# Editing a minibinder against a Halomonas GreA/GreB protein

The starting design was a 67-residue minibinder that laid two helices against its target, a transcription elongation factor GreA/GreB C-terminal domain-containing protein from Halomonas.

Target sequence: MSRAFTREDDERPEAPPERAISDQPNYMTQRGYEAMQRQLAVLQQRREVLMGSEALERESDLALVERDIRYYNARLASAIVVPPQSTAPEQVAFGTRVHFEDEKGNTHCYRIVGEDEALASADEQPEHTTRLLSWASPLARALMRSSVGDRVVWPRPSGNLEIEVTAIES

Starting binder: GFEGLTPAQRRRVRQLIKFLRELIRYIKAAAKKGSRQAKYYVEEFRQLMYELMLLMGEDEAMDEVFK

Backbone model:
């Protein structure tokens, strides 16, 4: 229902910026796919709550939720789900967990996952646990198809760093 | 190092820079109003900025997004 006065100084909420959709193949782990589905369901429920709300920020919150629903729908529609392997693979591949040591002696552990899964967990990765690494990142591409004992170059803007693959797990 | 990015990665870099620059505008607008959306946009900015830094490096990403 429109307000009685259209001259109020309140500005209508500007539509949120549409999220950019990556044009790379949309590989997802099964876990990543299911997490995206769960988040879409959360967003749909929130949309229903907002539709019945009288909160001051209803319209702006609804616009943002609807933007995100569009993003999740697009990503889920294009998903290429890669099922988990039951045994440790011989080579680094999508979905595998890879351990490597850099030339400074530091050890690293990453699981190679889809773009959304890597992005969504950026803030929640404990320092001592497996980190999630987008398959599309320069590091993941350098590690792809390597075997235990292989030496590869981590292409970094700050300078390339030699690393050695020490373990590969499913 | 921009060297070693595939054409697809370079397209993603351009997408991210464009979106992150626009998102700064939304963060400022939401913060001015005291909107709780400011926190949402800031979190989104952090996540996508992290992706950009992994692709092109921290200094270069900062220069591109904030110029």

Helix 1 followed a proline-rich target loop, with binder Tyr26 along target residues 14–17 and binder Phe19 along 17–19. From helix 2, Gln37, Tyr40 and Tyr41 gathered around target Leu64, while binder Glu44 formed salt bridges with target Arg19 and Arg67.

All the complexes were modeled, so both structures and binding outcomes are predictions, not measurements. Each round edited the best binder so far, called the parent.

## Round 1: Ala8→Val/Glu22→Met/Tyr26→Val

In helix 1, Ala8 touched target Gln24, Glu22 touched target Pro17, and Tyr26 hydrogen-bonded to target Glu14 and the Ala15 backbone. In the variant, predicted recognition of the target was poorer than in the parent.

Val8 and Met22 kept their partners, but Val26 reached only target Pro17. Losing the ring's broad coverage was a plausible cause, though not an isolated one.

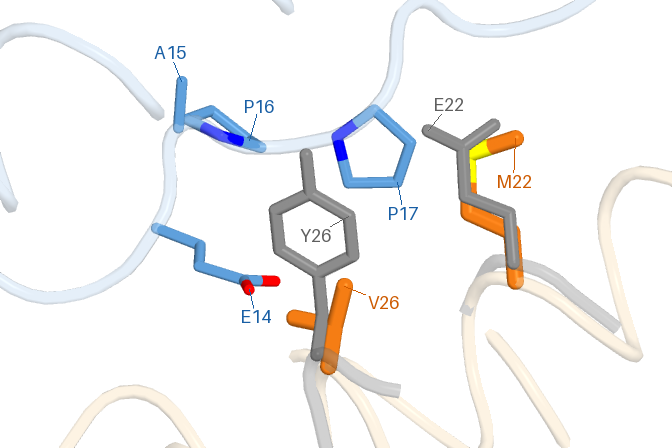
Tyr26→Val and Glu22→Met beside target Glu14 through Pro17, with old side chains gray, new ones orange and target residues blue. In every panel, a dashed line is a polar contact in that particular model; some don't hold up in repeat predictions, and the text doesn't count them.

## Round 2: Arg25→Met/Tyr26→Arg/Glu44→Gln

Binder Arg25 paired with target Glu14, Tyr26 covered the loop, and Glu44 bridged the target arginines. This variant was predicted to be a far worse binder than the parent.

The pose changed, leaving Met25 without a steady partner, Arg26 near the like-charged target Arg19, and Gln44 against target Ala118 and Leu132. Removing salt bridges and a ring together probably unseated the binder.

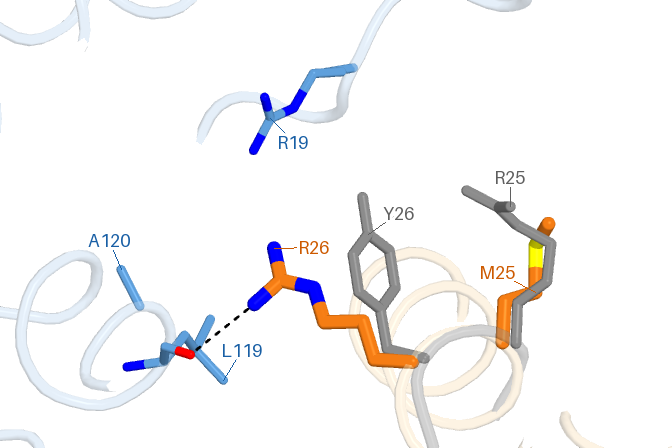
Tyr26→Arg and Arg25→Met with target Arg19, Leu119 and Ala120, the old binder overlaid on the new pose.

## Round 3: Phe19→Thr/Ser35→His

Binder Phe19 lay on target Pro17, Glu18 and Arg19, while Ser35, between the binder's helices, grazed target Glu57. The pair appeared severely detrimental to predicted binding.

No reliable pose emerged. Threonine may have been too small to replace the ring, although His35 could have contributed.

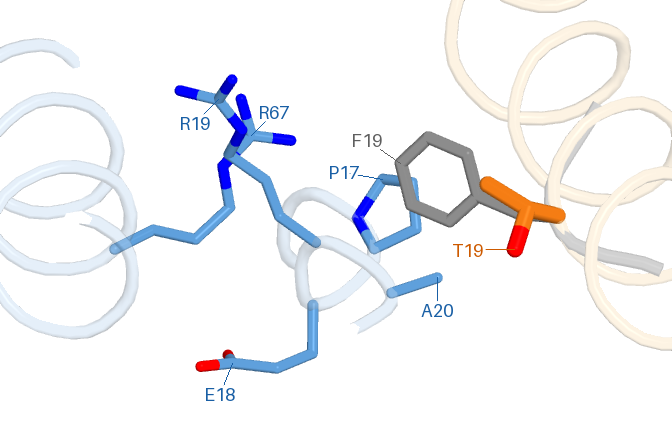
Phe19→Thr with target Pro17 through Ala20 and Arg67.

## Round 4: Arg12→Gln/Glu51→Ile

Binder Arg12 rested on target Ser22, and Glu51 in helix 2 sat near the like-charged target Glu115. The edited binder was predicted to underperform the parent by a wide margin.

It could not be placed with confidence. Removing a repulsion might have been expected to help, so the contacts left this result unexplained.

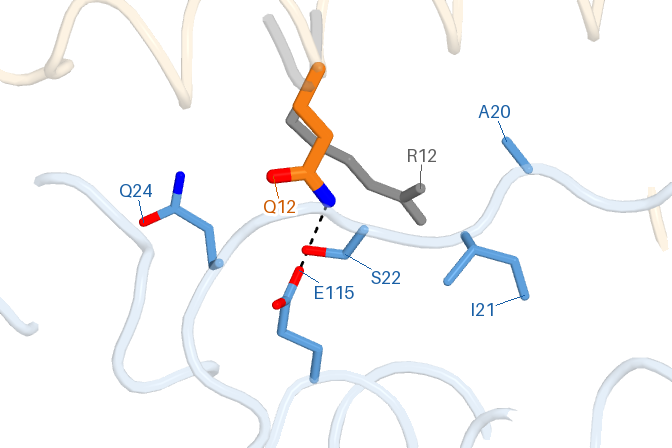
Arg12→Gln with target Ala20, Ile21, Ser22, Gln24 and Glu115.

## Round 5: Phe19→Arg/Tyr40→Asp/Tyr50→His

Binder Phe19 lay on the loop, Tyr40 touched target Leu64 and hydrogen-bonded to target Asp68, and Tyr50 met target Ala122. Think of this set as a large downgrade to predicted binding.

The pose was uncertain. Repulsion was one possibility, since the original arrangement would put arginine near target Arg19 and aspartate near target Asp68.

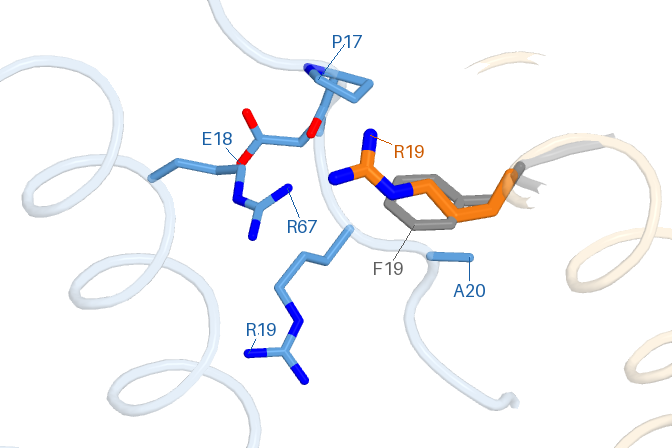
Phe19→Arg with target Pro17 through Ala20 and Arg67, the variant overlaid on the parent's pose.

## Round 6: Phe19→Arg/Glu22→Asp

Both helix 1 residues leaned on target Pro17. When the edits were introduced, the modeled complex was far weaker than the parent's.

Again no dependable pose formed. A flexible, charged arginine was probably a poor substitute for a flat ring, though the shorter Asp22 may have shared the blame.

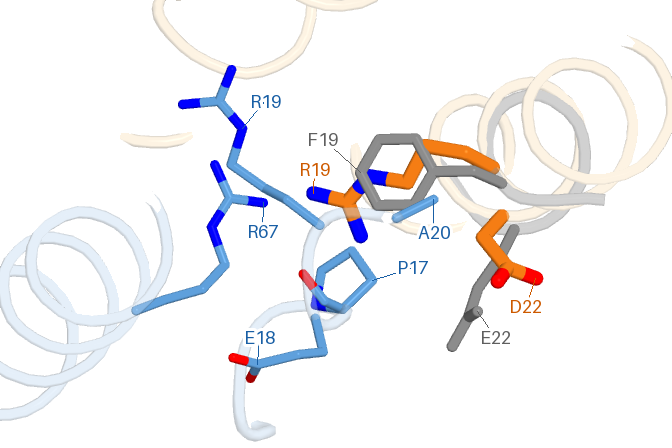
Phe19→Arg and Glu22→Asp with target Pro17 through Ala20 and Arg67, overlaid on the parent's pose.

## Round 7: Ala8→Leu/Tyr26→Phe/Tyr50→Leu

Binder Ala8 touched target Gln24, Tyr26 hydrogen-bonded to the loop, and Tyr50 met target Ala122. Predicted recognition was about equal to that of the parent, which was retained.

Both leucines kept those partners, and Phe26 covered target Glu14 through Pro17 without hydrogen bonds. This suggested that the ring mattered more than its hydroxyl.

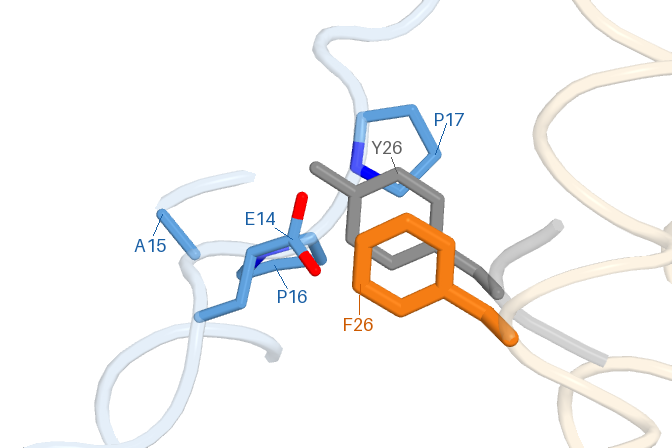
Tyr26→Phe with target Glu14 through Pro17.

## Round 8: Ala8→Leu/Leu23→Ile

In helix 1, Ala8 met target Gln24 and Leu23 just brushed target Pro17. The variant was a worse predicted binder than the parent.

Leu8 kept its partner and Ile23 settled against target Pro17, but binder Glu44 now sat near target Asp68. That repulsion, or isoleucine's lower helix propensity, may have outweighed the added packing.

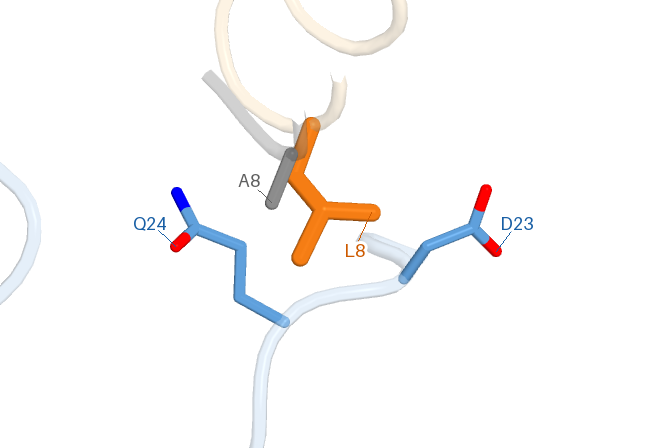
Ala8→Leu with target Asp23 and Gln24.

## Round 9: Tyr26→Phe/Gln37→Val

Binder Tyr26 hydrogen-bonded to the loop, while Gln37 touched target Ser60 and Leu64 and bonded to the serine's backbone. The pair appeared beneficial to predicted binding, and this variant became the parent.

Phe26 covered target Ala15 through Pro17, and Val37 fitted against target Ser60, Asp61 and Leu64. Binder Phe19, Leu23 and Arg36 gained packing, although Glu44 lost its bridge to target Arg19. A compact nonpolar side chain plausibly suited the target helix, but neither edit was tested alone.

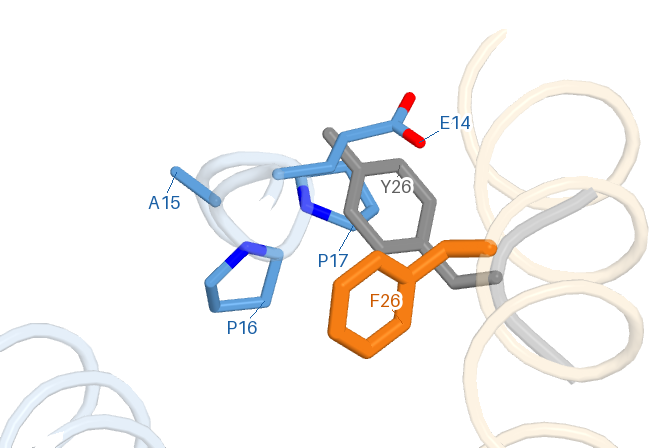
Tyr26→Phe beside target Glu14 through Pro17.

## Round 10: Phe26→Tyr/Val37→Gln/Tyr40→Val

Binder Phe26 lay on the target prolines, Val37 and Tyr40 shared target Leu64, and Tyr40 bonded to target Asp68. The edited binder was predicted to underperform the parent.

Tyr26 and Gln37 regained their hydrogen bonds, Val40 kept only target Leu64, and binder Leu23 left target Pro17. Undoing the previous gain could have explained this, so Val40's own effect remained unclear.

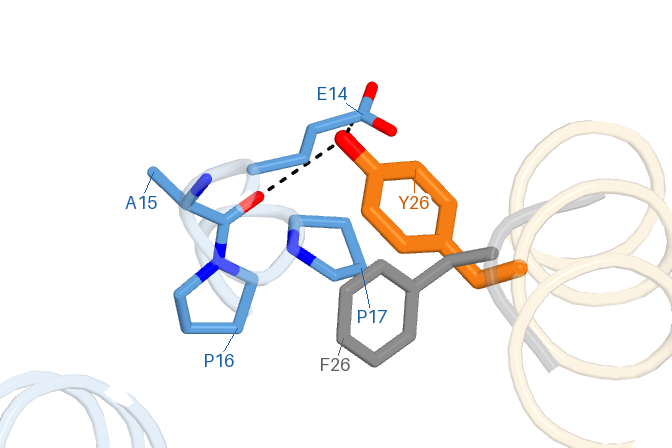
Phe26→Tyr with target Glu14 through Pro17.

## Round 11: Phe19→Ile/Leu48→Asn

Binder Phe19 spanned target Pro17 through Ala20, and Leu48 in helix 2 met target Leu119. This pair amounted to a steep downgrade in predicted binding.

No trustworthy pose was found. Isoleucine may have lacked the necessary flat surface, and polar asparagine would poorly replace a leucine-to-leucine contact.

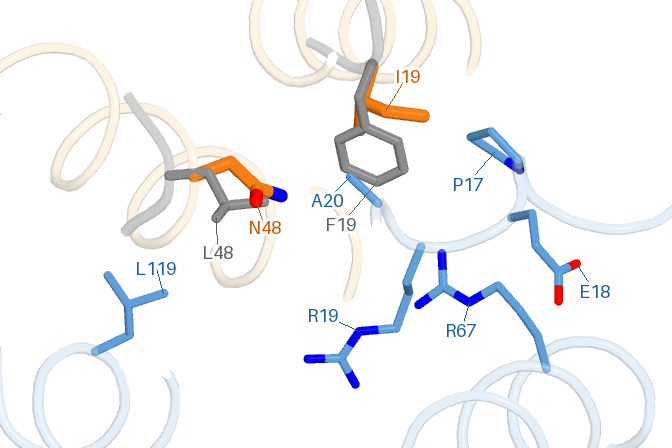
Phe19→Ile and Leu48→Asn with target Pro17 through Ala20, Arg67 and Leu119.

## Round 12: Gly4→Ser/Phe26→Ser/Tyr40→Glu

Gly4, in a binder loop, had no steady partner, Phe26 covered the target prolines, and Tyr40 met target Leu64 and Asp68. With these edits, the computed complex was much weaker.

Its geometry was unresolved. Serine probably left the prolines uncovered, and glutamate may have repelled target Asp68.

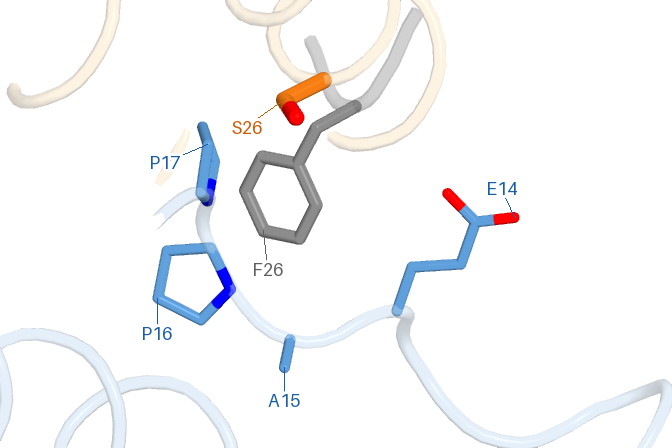
Phe26→Ser with target Glu14 through Pro17.

## Round 13: Thr6→Asp/Phe26→Leu

Thr6, just before helix 1, skimmed target Arg141, and Phe26 covered target Ala15 through Pro17. Predicted recognition was far poorer than in the parent.

Asp6 gained a salt bridge to target Arg141, but Leu26 touched only target Glu14 and Pro17, and binder Phe19, Leu23 and Val37 each lost packing. The new charge pair apparently could not offset the looser fit.

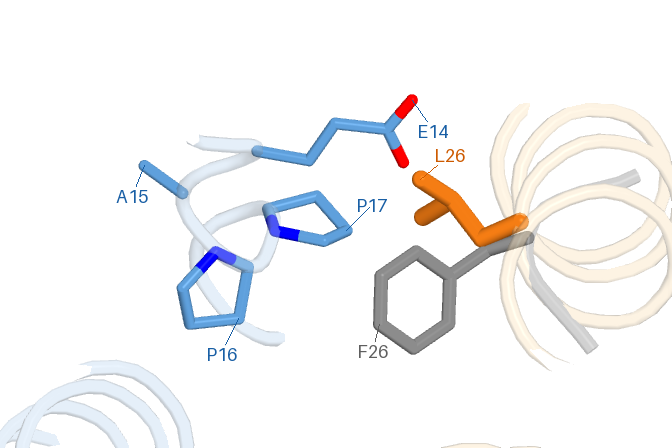
Phe26→Leu with target Glu14 through Pro17.

## Round 14: Arg11→Lys/Leu23→Phe

In helix 1, Arg11 formed a salt bridge with target Asp23, and Leu23 rested on target Pro17. The variant was a much worse predicted binder than the parent.

Without a credible pose, the cause stayed uncertain. Phenylalanine may have crowded the loop, or lysine may have lacked arginine's reach.

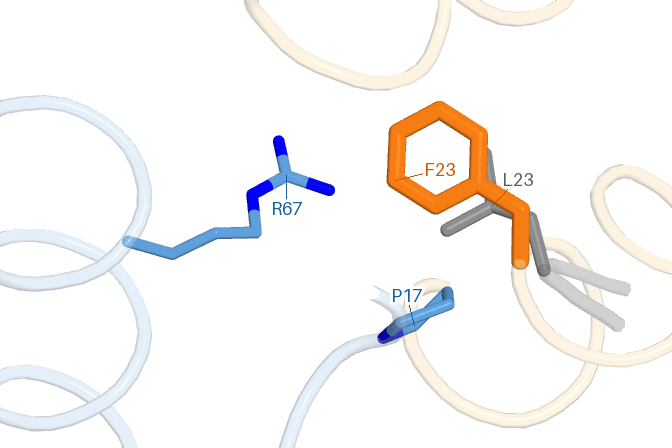
Leu23→Phe with target Pro17 and Arg67.

## Round 15: Phe26→Tyr/Tyr40→Thr/Leu55→Tyr

Binder Phe26 covered the target prolines, Tyr40 met target Leu64 and Asp68, and Leu55, late in helix 2, touched target Pro138. The set appeared beneficial to predicted binding and was carried forward.

Tyr26 bonded to the backbone of target Ala15, Thr40 kept target Leu64, and Tyr55 spread across target Ala136, Ser137 and Pro138. Salt bridges formed from binder Arg12 to target Glu115 and from binder Glu44 to target Arg19, while some packing elsewhere was lost. The broader ring at 55 may have helped, but the gain belonged to the combination.

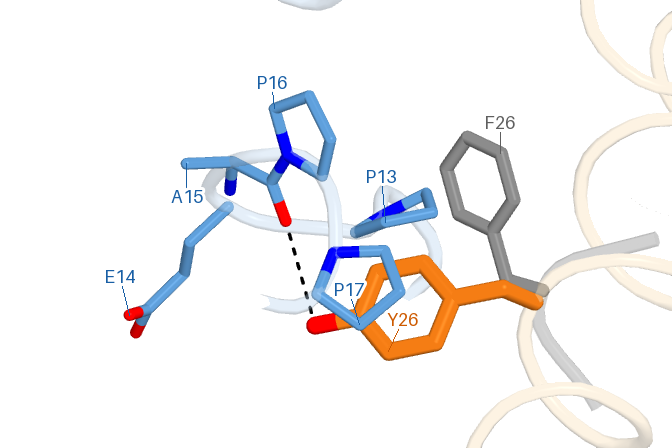
Phe26→Tyr with target Pro13 through Pro17.

## Round 16: Glu43→Lys/Tyr50→Phe/Met56→Ile

In helix 2, Glu43 lacked a steady partner, Tyr50 touched target Ser121 and Ala122 and bonded to target Arg131, and Met56 grazed target Pro157. The edited binder roughly matched the parent in predicted binding and was not adopted.

Lys43 paired with target Glu124, Phe50 kept only target Ala122, and Ile56 stayed peripheral. Binder Glu44 lost its bridge to target Arg19, so gains and losses may have canceled.

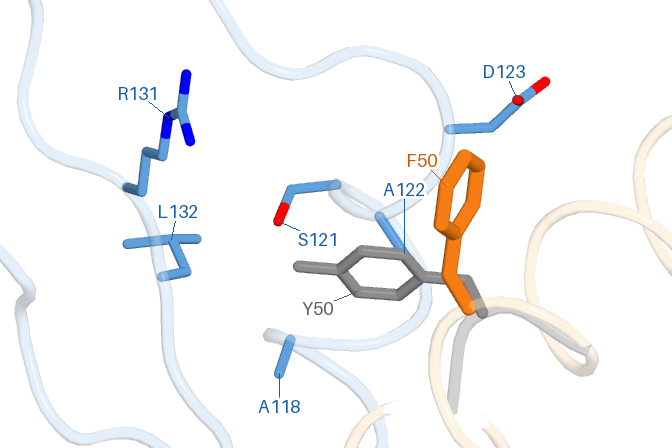
Tyr50→Phe with target Ala118, Ser121 through Asp123, Arg131 and Leu132.

## The resulting design: Gln37→Val/Tyr40→Thr/Leu55→Tyr

The round 15 variant was the best overall, with a confidently modeled interface and far better predicted binding than the start.

Final binder: GFEGLTPAQRRRVRQLIKFLRELIRYIKAAAKKGSRVAKTYVEEFRQLMYELMLYMGEDEAMDEVFK

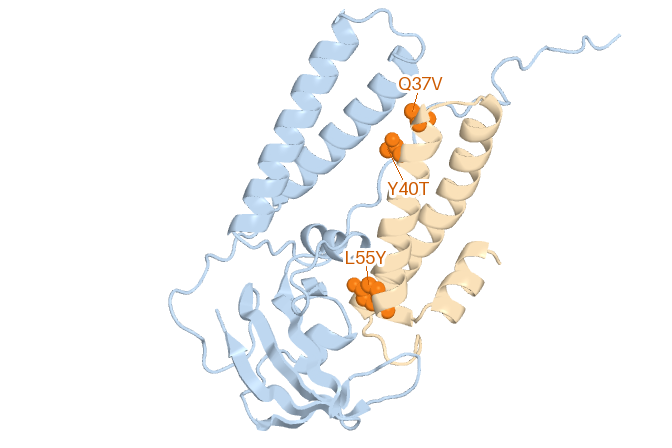
The whole final complex, with the target pale blue, the binder pale orange, and Gln37→Val/Tyr40→Thr/Leu55→Tyr as orange spheres.

The predictions favored aromatic rings on the target's proline-rich loop: phenylalanine at binder position 19, and tyrosine or phenylalanine at 26. Every variant lacking either ring fared worse, always alongside other edits. Between them, Leu23 was best left alone.

On helix 2, the favored combination put compact Val37 and Thr40 against target Leu64, and Tyr55 across target residues 136–138. It also kept binder Arg11 and Arg12 opposite target Asp23 and Glu115, and binder Glu44 opposite target Arg19 and Arg67.

Since the edits came in groups, the cautions are tentative. The predictions argued against small, aliphatic or charged replacements for the binder rings at 19 and 26, acids at 40, a polar residue at 48, and giving up those charge pairs.